The target is a bacterial DUF86 domain-containing protein.

Target sequence: MRRDDSYLLDILLAARQALKFMDGISREEFEEDDRLQNAVMRPLEIIGEASARLSSAFRKSHPEISWNEMIGMRNRLIHEYFRVNVSAVWDTIQDDIPILIRLVEPLVPKEDEI

Starting minibinder sequence: HEEGLTPEEKRDRRIALFAKLMRALKAFRKKYGEEGIRILQELGDAPSLEEMLAEIIRMYENGELTDEMFAELIEIWQIAVAIMQ

A model of the two together, with the target as the first chain:
């Protein structure tokens, strides 16, 4: 249970970091910026890894979160890197990450308590 | 600490492996141009890393890859496997 709190914090902080990287950035700018594309991969991998490490009991108690999509993110990122499909990365950050933050934020007791 | 890395060290290693993978893929595309891009896109479409390896082997056996390309793709695939471990 307490280990789940640590993983939830990891997810929340990484999700916030991914959005922060995108602050003020257009889709066109992102798709032309290799350095930024590389930078956002790190928080996205963290989200997927931390989601996979959450207990099954915790994930079952929060079905409103698309855990399978988060858990599969590591594999999906690997395949997207092969495909050079940065548009999919943009869509994930802009469409899915804000929802993830909204759903995870109340589950973390407080940012300084984990 | 005979088991090796702490949880934080394992995460840092995995993130470093992602960076290594990205560099290796970029180098492959630069070295082989359009053909390299096509090969990697086909590999990215494989439904798993195990099927990706099978595809690399199939392409090599069919004469679609030079020995050098094959060796390089195996190394790239090994990085991807290490990320998933």
């Amino acid at each position: 249970m307490r280990r789940d709190d640590s993983y939830l914090l990891d997810i929340l902080l990484a999700a916030r970091q991914a959005l922060k990287f995108m602050d003020g950035i257009s889709r066109e700018e992102f798709e032309e910026d290799d350095r930024l594309q590389n930078a956002v991969m790190r928080p996205l991998e963290i989200i997927g890894e931390a989601s996979a490490r959450l207990s099954s009991a915790f994930r079952k108690s929060h079905p409103e979160i698309s855990w399978n999509e988060m858990i599969g993110m590591r594999n999906r990122l690997i395949h997207e890197y092969f495909r050079v499909n940065v548009s999919a990365v943009w869509d994930t950050i802009q469409d899915d990450i804000p929802i993830l933050i909204r759903l995870v934020e109340p589950l973390v007791p407080k940012e300084d308590e984990i | 600490h005979e088991e090796g890395l702490t949880p934080e060290e394992k995460r840092d290693r995995r993130i470093a492996l992602f960076a290594k993978l990205m560099r290796a893929l970029k180098a492959f595309r630069k070295k082989y141009g359009e053909e390299g891009i096509r090969i990697l896109q086909e590999l990215g479409d494989a439904p798993s890393l195990e099927e990706m390896l099978a595809e690399i082997i199939r392409m090599y056996e069919n004469g679609e890859l030079t020995d050098e390309m094959f060796a390089e793709l195996i190394e790239i695939w090994q990085i991807a496997v290490a990320i998933m471990q």

All structures and binding changes described here are computed predictions, not experimental observations.

## Mutant 1

Are the binder edits L25->V and G44->S likely to harm binding?

Result: Yes, predicted binding falls sharply, and the starting design remains the current lead. Binder L25 rests against target Y81 and F82, while the backbone of binder G44 hydrogen-bonds to target H79 and R83. The mutant has no reliable modelled placement. Serine may crowd that close backbone approach, but the two effects cannot be separated.

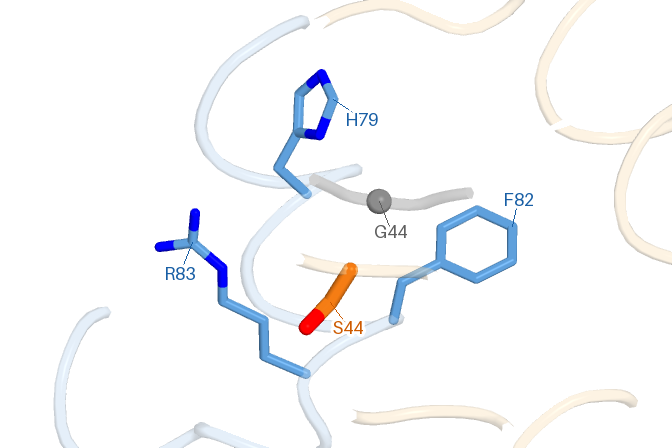
G44->S near target H79, F82 and R83, with the old residue gray, the new one orange and target residues blue. Here and below, any dashes link polar atoms that lie close in one sampled model; the text follows the consensus of the predictions, so the two can differ.

## Mutant 2

In which direction do I15->D and I83->M shift affinity?

Result: Steeply downward, by prediction. Binder I15 lies against target R42, and binder I83 against target R74 and I78. Both isoleucines may supply useful nonpolar packing, though the mutant's own contacts are too uncertain to confirm this.

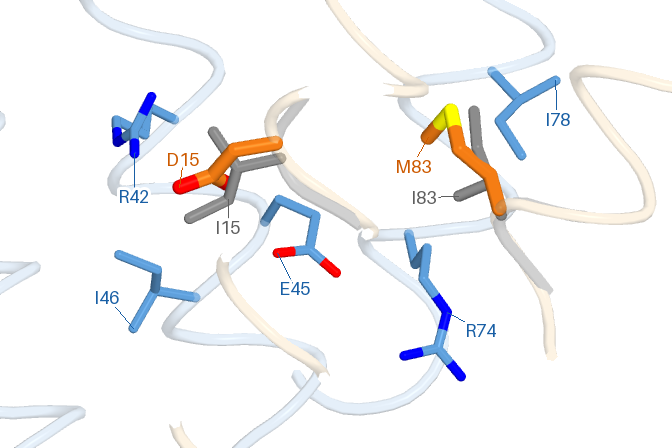
I15->D and I83->M, overlaid on the earlier pose, near target R42, R74 and I78.

## Mutant 3

Should F18->Q with L25->F be considered a gain-of-binding mutant?

Result: No, a large loss is predicted, with no dependable bound structure. Binder F18 covers target R74 and I78, and glutamine would give up that aromatic surface. Phenylalanine at binder position 25 might also crowd target Y81 and F82.

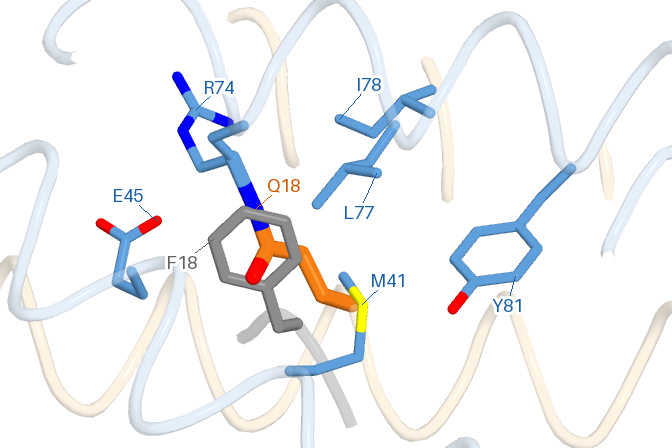
F18->Q among target M41, R74, I78 and Y81.

## Mutant 4

Does R29->P strengthen binding to the target?

Result: No, modelled binding gets much weaker. Binder R29 hydrogen-bonds to the backbone of target Y81 and touches target V84. Proline cannot donate that bond and tends to disrupt helices, either of which could explain why the mutant finds no clear position on the target.

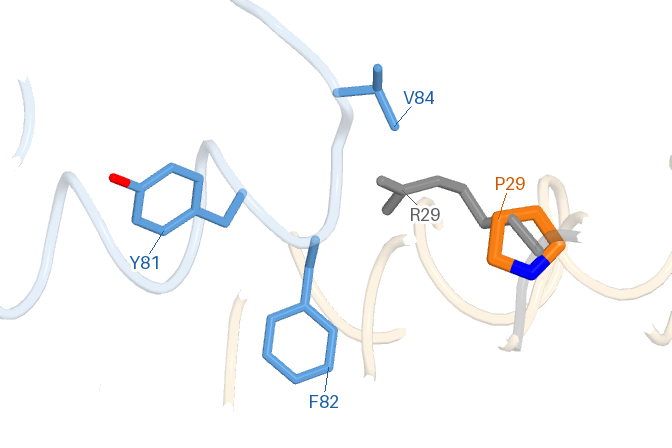
R29->P, overlaid on the earlier pose, beside target Y81, F82 and V84.

## Mutant 5

Is pairing F18->D with D45->Y likely to be harmful?

Result: Yes, it is predicted to be very harmful, and no trustworthy complex emerges. The edits remove the binder's ring from target R74 and I78, along with binder D45's salt bridge to target R83. Burying aspartate beside nonpolar side chains probably adds a further cost.

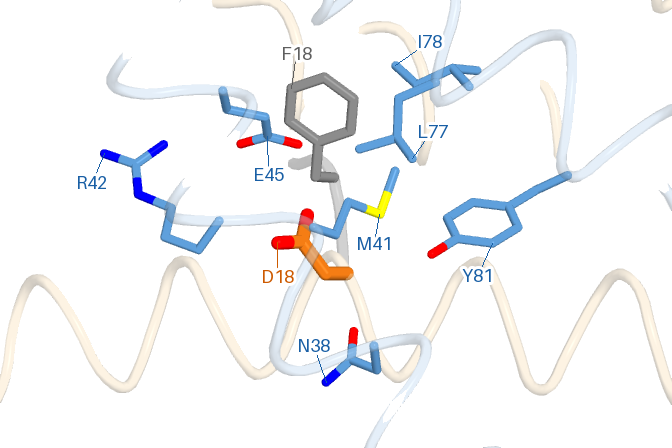
F18->D near target M41, E45, L77 and I78.

## Mutant 6

Which way does affinity move with M22->R and M84->D?

Result: Downward; computed affinity drops. Binder M22 meets target N38 and Y81, while binder M84 meets target R74, N75 and I78. Charged replacements may be costly to bury here, but the mutant's placement is too unsure to tell.

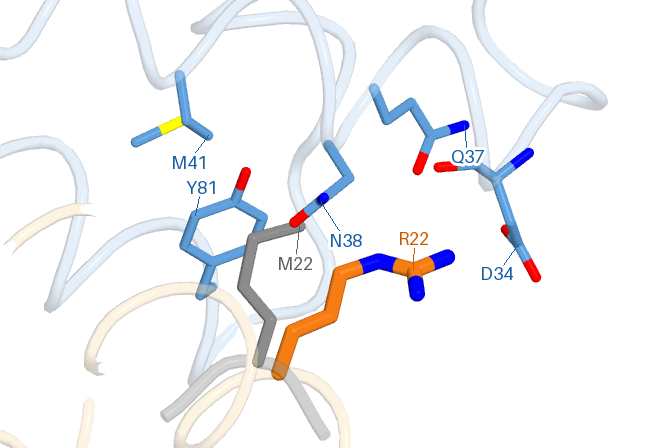
M22->R near target D34, N38 and Y81.

## Mutant 7

Do G44->L and I83->Y make a gain-of-binding mutant?

Result: No, it is expected to lose heavily. Leucine adds bulk where the binder backbone meets target H79 and R83, and tyrosine needs more room than isoleucine beside target R74 and I78. Crowding is plausible at either site, although the new contacts are unresolved.

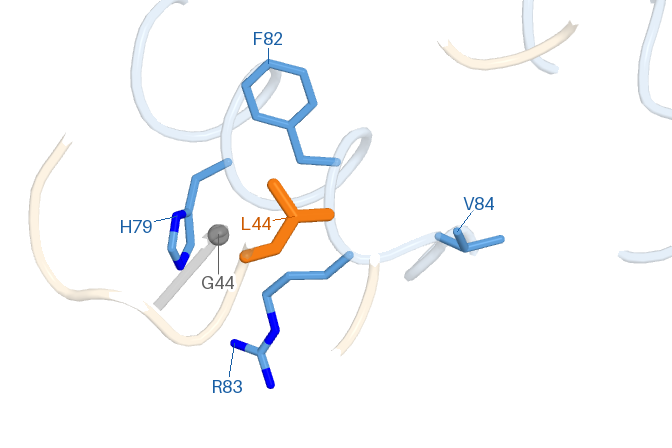
G44->L beside target H79, F82, R83 and V84.

## Mutant 8

Does G44->E alone strengthen binding?

Result: No, predicted binding is far weaker, with no convincing docked arrangement. Glutamate could in principle pair with target R83, yet this edit suffices for a large loss. Together with the serine and leucine mutants, it suggests that the backbone bonds to target H79 and R83 depend on glycine's small size or conformational freedom.

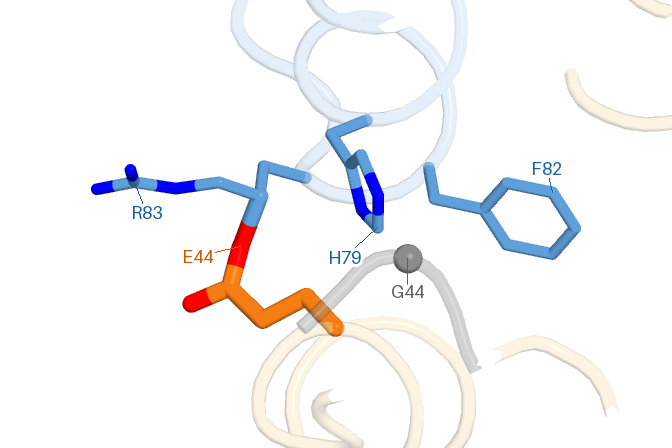
G44->E beside target H79, F82 and R83.

## Mutant 9

Are I15->V and I76->A likely to damage binding?

Result: No, they are predicted to help, and both enter the current lead. Binder V15 keeps the contact with target R42. Binder A76 only grazes target F82, which isoleucine pressed against, while binder A80 gains contact with target I78. Smaller side chains may let the helices settle differently, though neither edit can be credited alone.

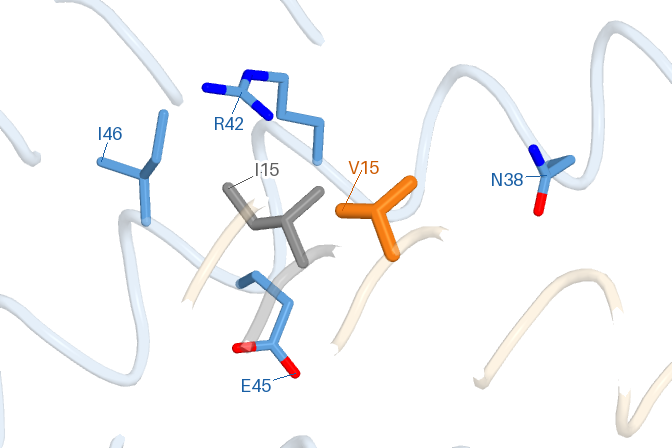
I15->V near target N38, R42, E45 and I46.

## Mutant 10

In which direction do L40->M and S48->Q move affinity?

Result: Downward, by a large predicted margin, and the complex becomes uncertain. Binder L40 sits against target F82, whereas binder loop residue S48 only brushes target H79. Disturbed packing around F82 is a reasonable guess, but the loop edit could contribute.

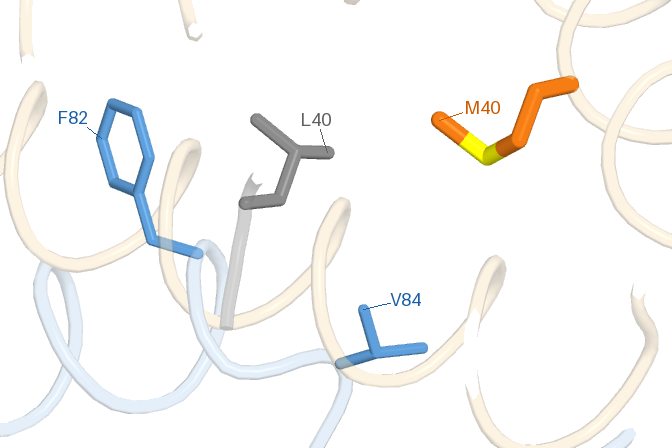
L40->M, overlaid on the earlier pose, beside target F82 and V84.

## Mutant 11

Does E8->H with V15->R count as a gain of binding?

Result: No, modelled binding declines. Binder E8's salt bridge to target R42 becomes a hydrogen bond from histidine. Binder R15 loses valine's packing against R42 and scarcely reaches target N38. Removing a negative charge and adding a positive one probably suits this arginine-bearing patch poorly.

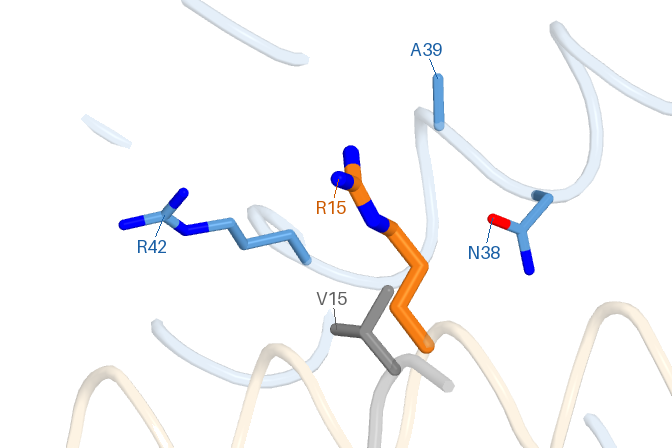
V15->R near target N38, A39 and R42.

## Mutant 12

Do D45->A and I83->L tighten binding?

Result: No, computed binding weakens greatly, leaving no credible bound geometry. Alanine cannot keep binder D45's salt bridge to target R83, and leucine changes the shape offered to target R74 and I78. Either edit, or both, could be responsible.

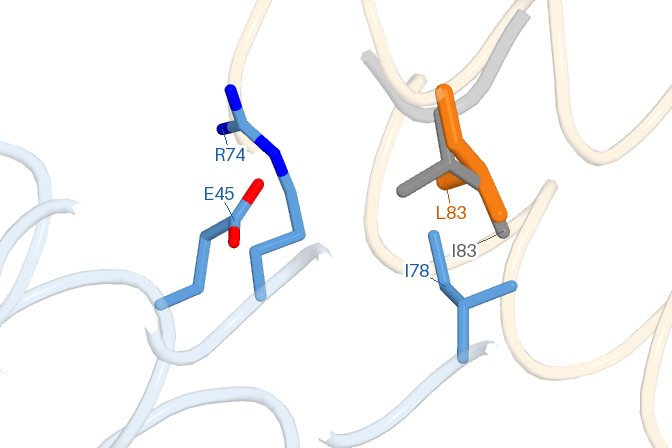
I83->L near target E45, R74 and I78.

## Mutant 13

Is F18->W likely to hurt binding?

Result: No, a benefit is predicted, and W18 joins the current lead. Like phenylalanine, it contacts target M41, R74, L77, I78 and Y81, but it adds packing and a hydrogen bond with target E45. The larger ring and its NH donor probably explain the gain. Elsewhere, binder M22 picks up target M41, while binder L21 loses target I78 and binder G44 loses its bond to target H79.

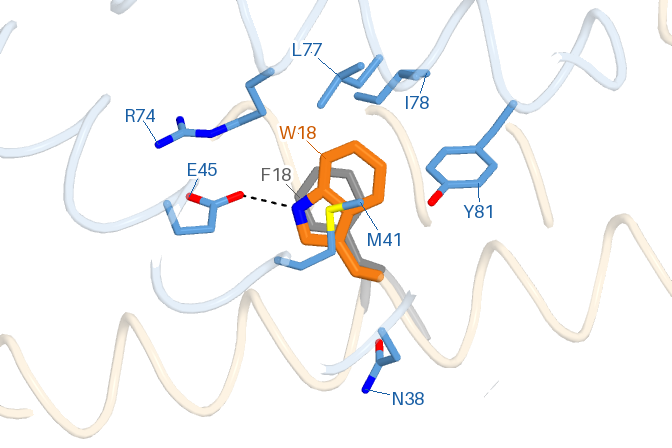
F18->W among target M41, E45, R74, L77, I78 and Y81.

## Mutant 14

Which way do L25->A and M84->Q shift affinity?

Result: Upward; predicted affinity rises, and the current lead takes both edits. Binder A25 retains little of leucine's contact with target Y81 and F82. Binder Q84 gives up methionine's contacts with target R74 and I78 but adds a hydrogen bond to target N75, a suitable amide partner. Binder L21 now reaches target Y81, and binder M22 trades target N38 and M41 for V84 and V86. The gain may reflect the new bond, the repacking or both.

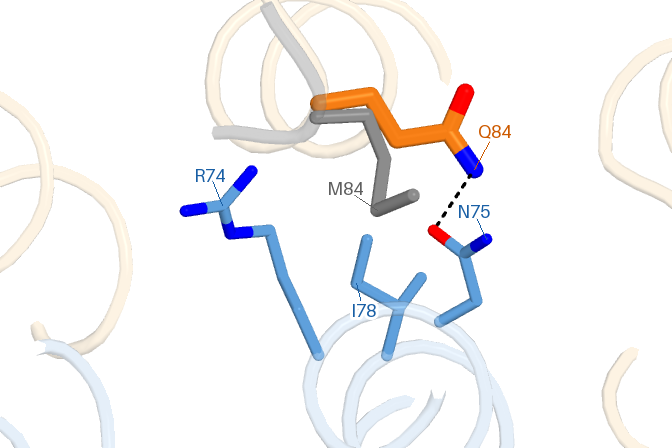
M84->Q beside target R74, N75 and I78.

## Mutant 15

Should G4->D with W18->E be classed as a gain-of-binding mutant?

Result: No, the predicted loss is severe, with no settled binding mode. Binder G4 lies in a loop without lasting target contact, so position 18 is the likelier cause. Glutamate removes the ring from a largely nonpolar pocket and may repel target E45.

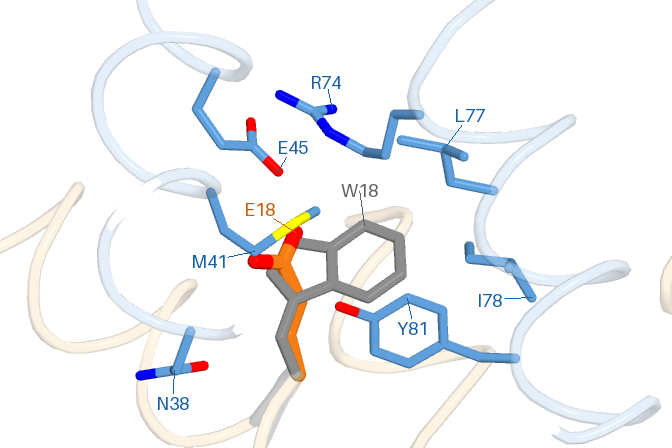
W18->E, overlaid on the earlier pose, among target M41, E45, I78 and Y81.

## Mutant 16

Do H1->S and M22->L strengthen binding?

Result: Yes, modelled binding strengthens, and both pass into the current lead. Binder position 1 has no stable target contact before or after. Binder L22 keeps target Y81 and V86 and exchanges target V84 for D34. Binder R11 and R14 now lean on target R42 despite their like charges. Meanwhile, binder R11 loses target I46 and its salt bridge to target E49, and binder D12 loses its bridge to R42. Leucine may fit better, but these mixed contacts do not clearly explain the gain.

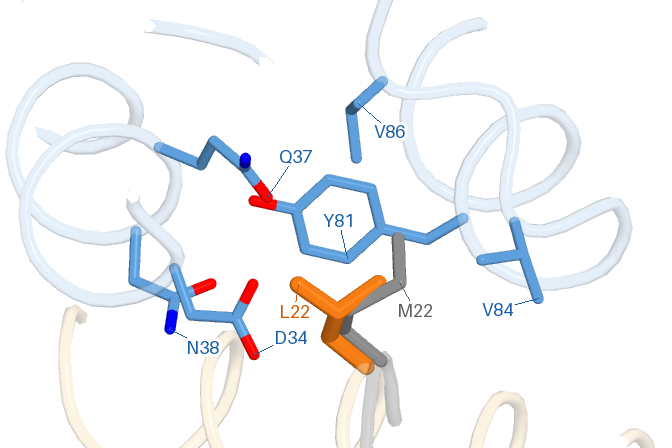
M22->L near target D34, Y81, V84 and V86.

## The resulting design

Mutant 16 is the best design overall, with far better predicted binding than the start. It carries H1->S, I15->V, F18->W, M22->L, L25->A, I76->A and M84->Q.

Final sequence: SEEGLTPEEKRDRRVALWAKLLRAAKAFRKKYGEEGIRILQELGDAPSLEEMLAEIIRMYENGELTDEMFAELIEAWQIAVAIQQ

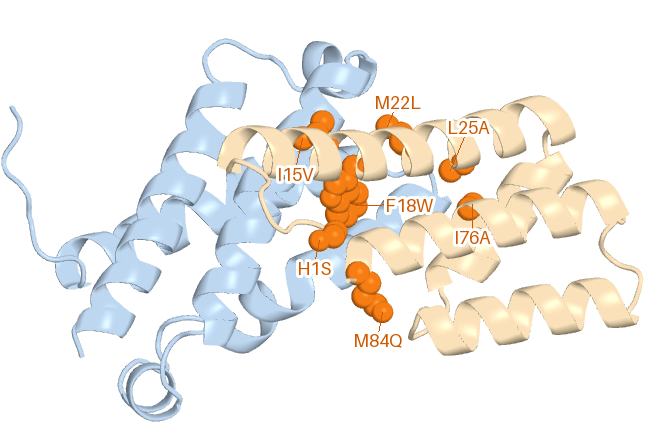
The whole final complex, with the target pale blue, the binder pale orange and side chains that differ from the start as orange spheres.

## What this target wants

The predictions favor a large aromatic residue at binder position 18, against target M41, R74, L77, I78 and Y81. Tryptophan also hydrogen-bonds to target E45 and is the only improvement isolated as a single edit.

They also favor glycine at binder position 44, where the backbone meets target H79 and R83. Keeping binder D45 for target R83, binder L40 for target F82 and binder I83 for target R74 and I78 looks prudent, although these positions change only in paired edits.

Around this core, the favored binder has modest nonpolar side chains: valine at 15, leucine at 22, and alanine at 25 and 76. Glutamine at 84 offers a neutral hydrogen-bonding partner to target N75. These preferences also rest on paired edits.

The predictions argue against replacing binder G44, putting proline at helical position 29, or placing glutamine or an acidic residue at 18. With less certainty, they disfavor charged side chains at binder positions 15, 22 and 84.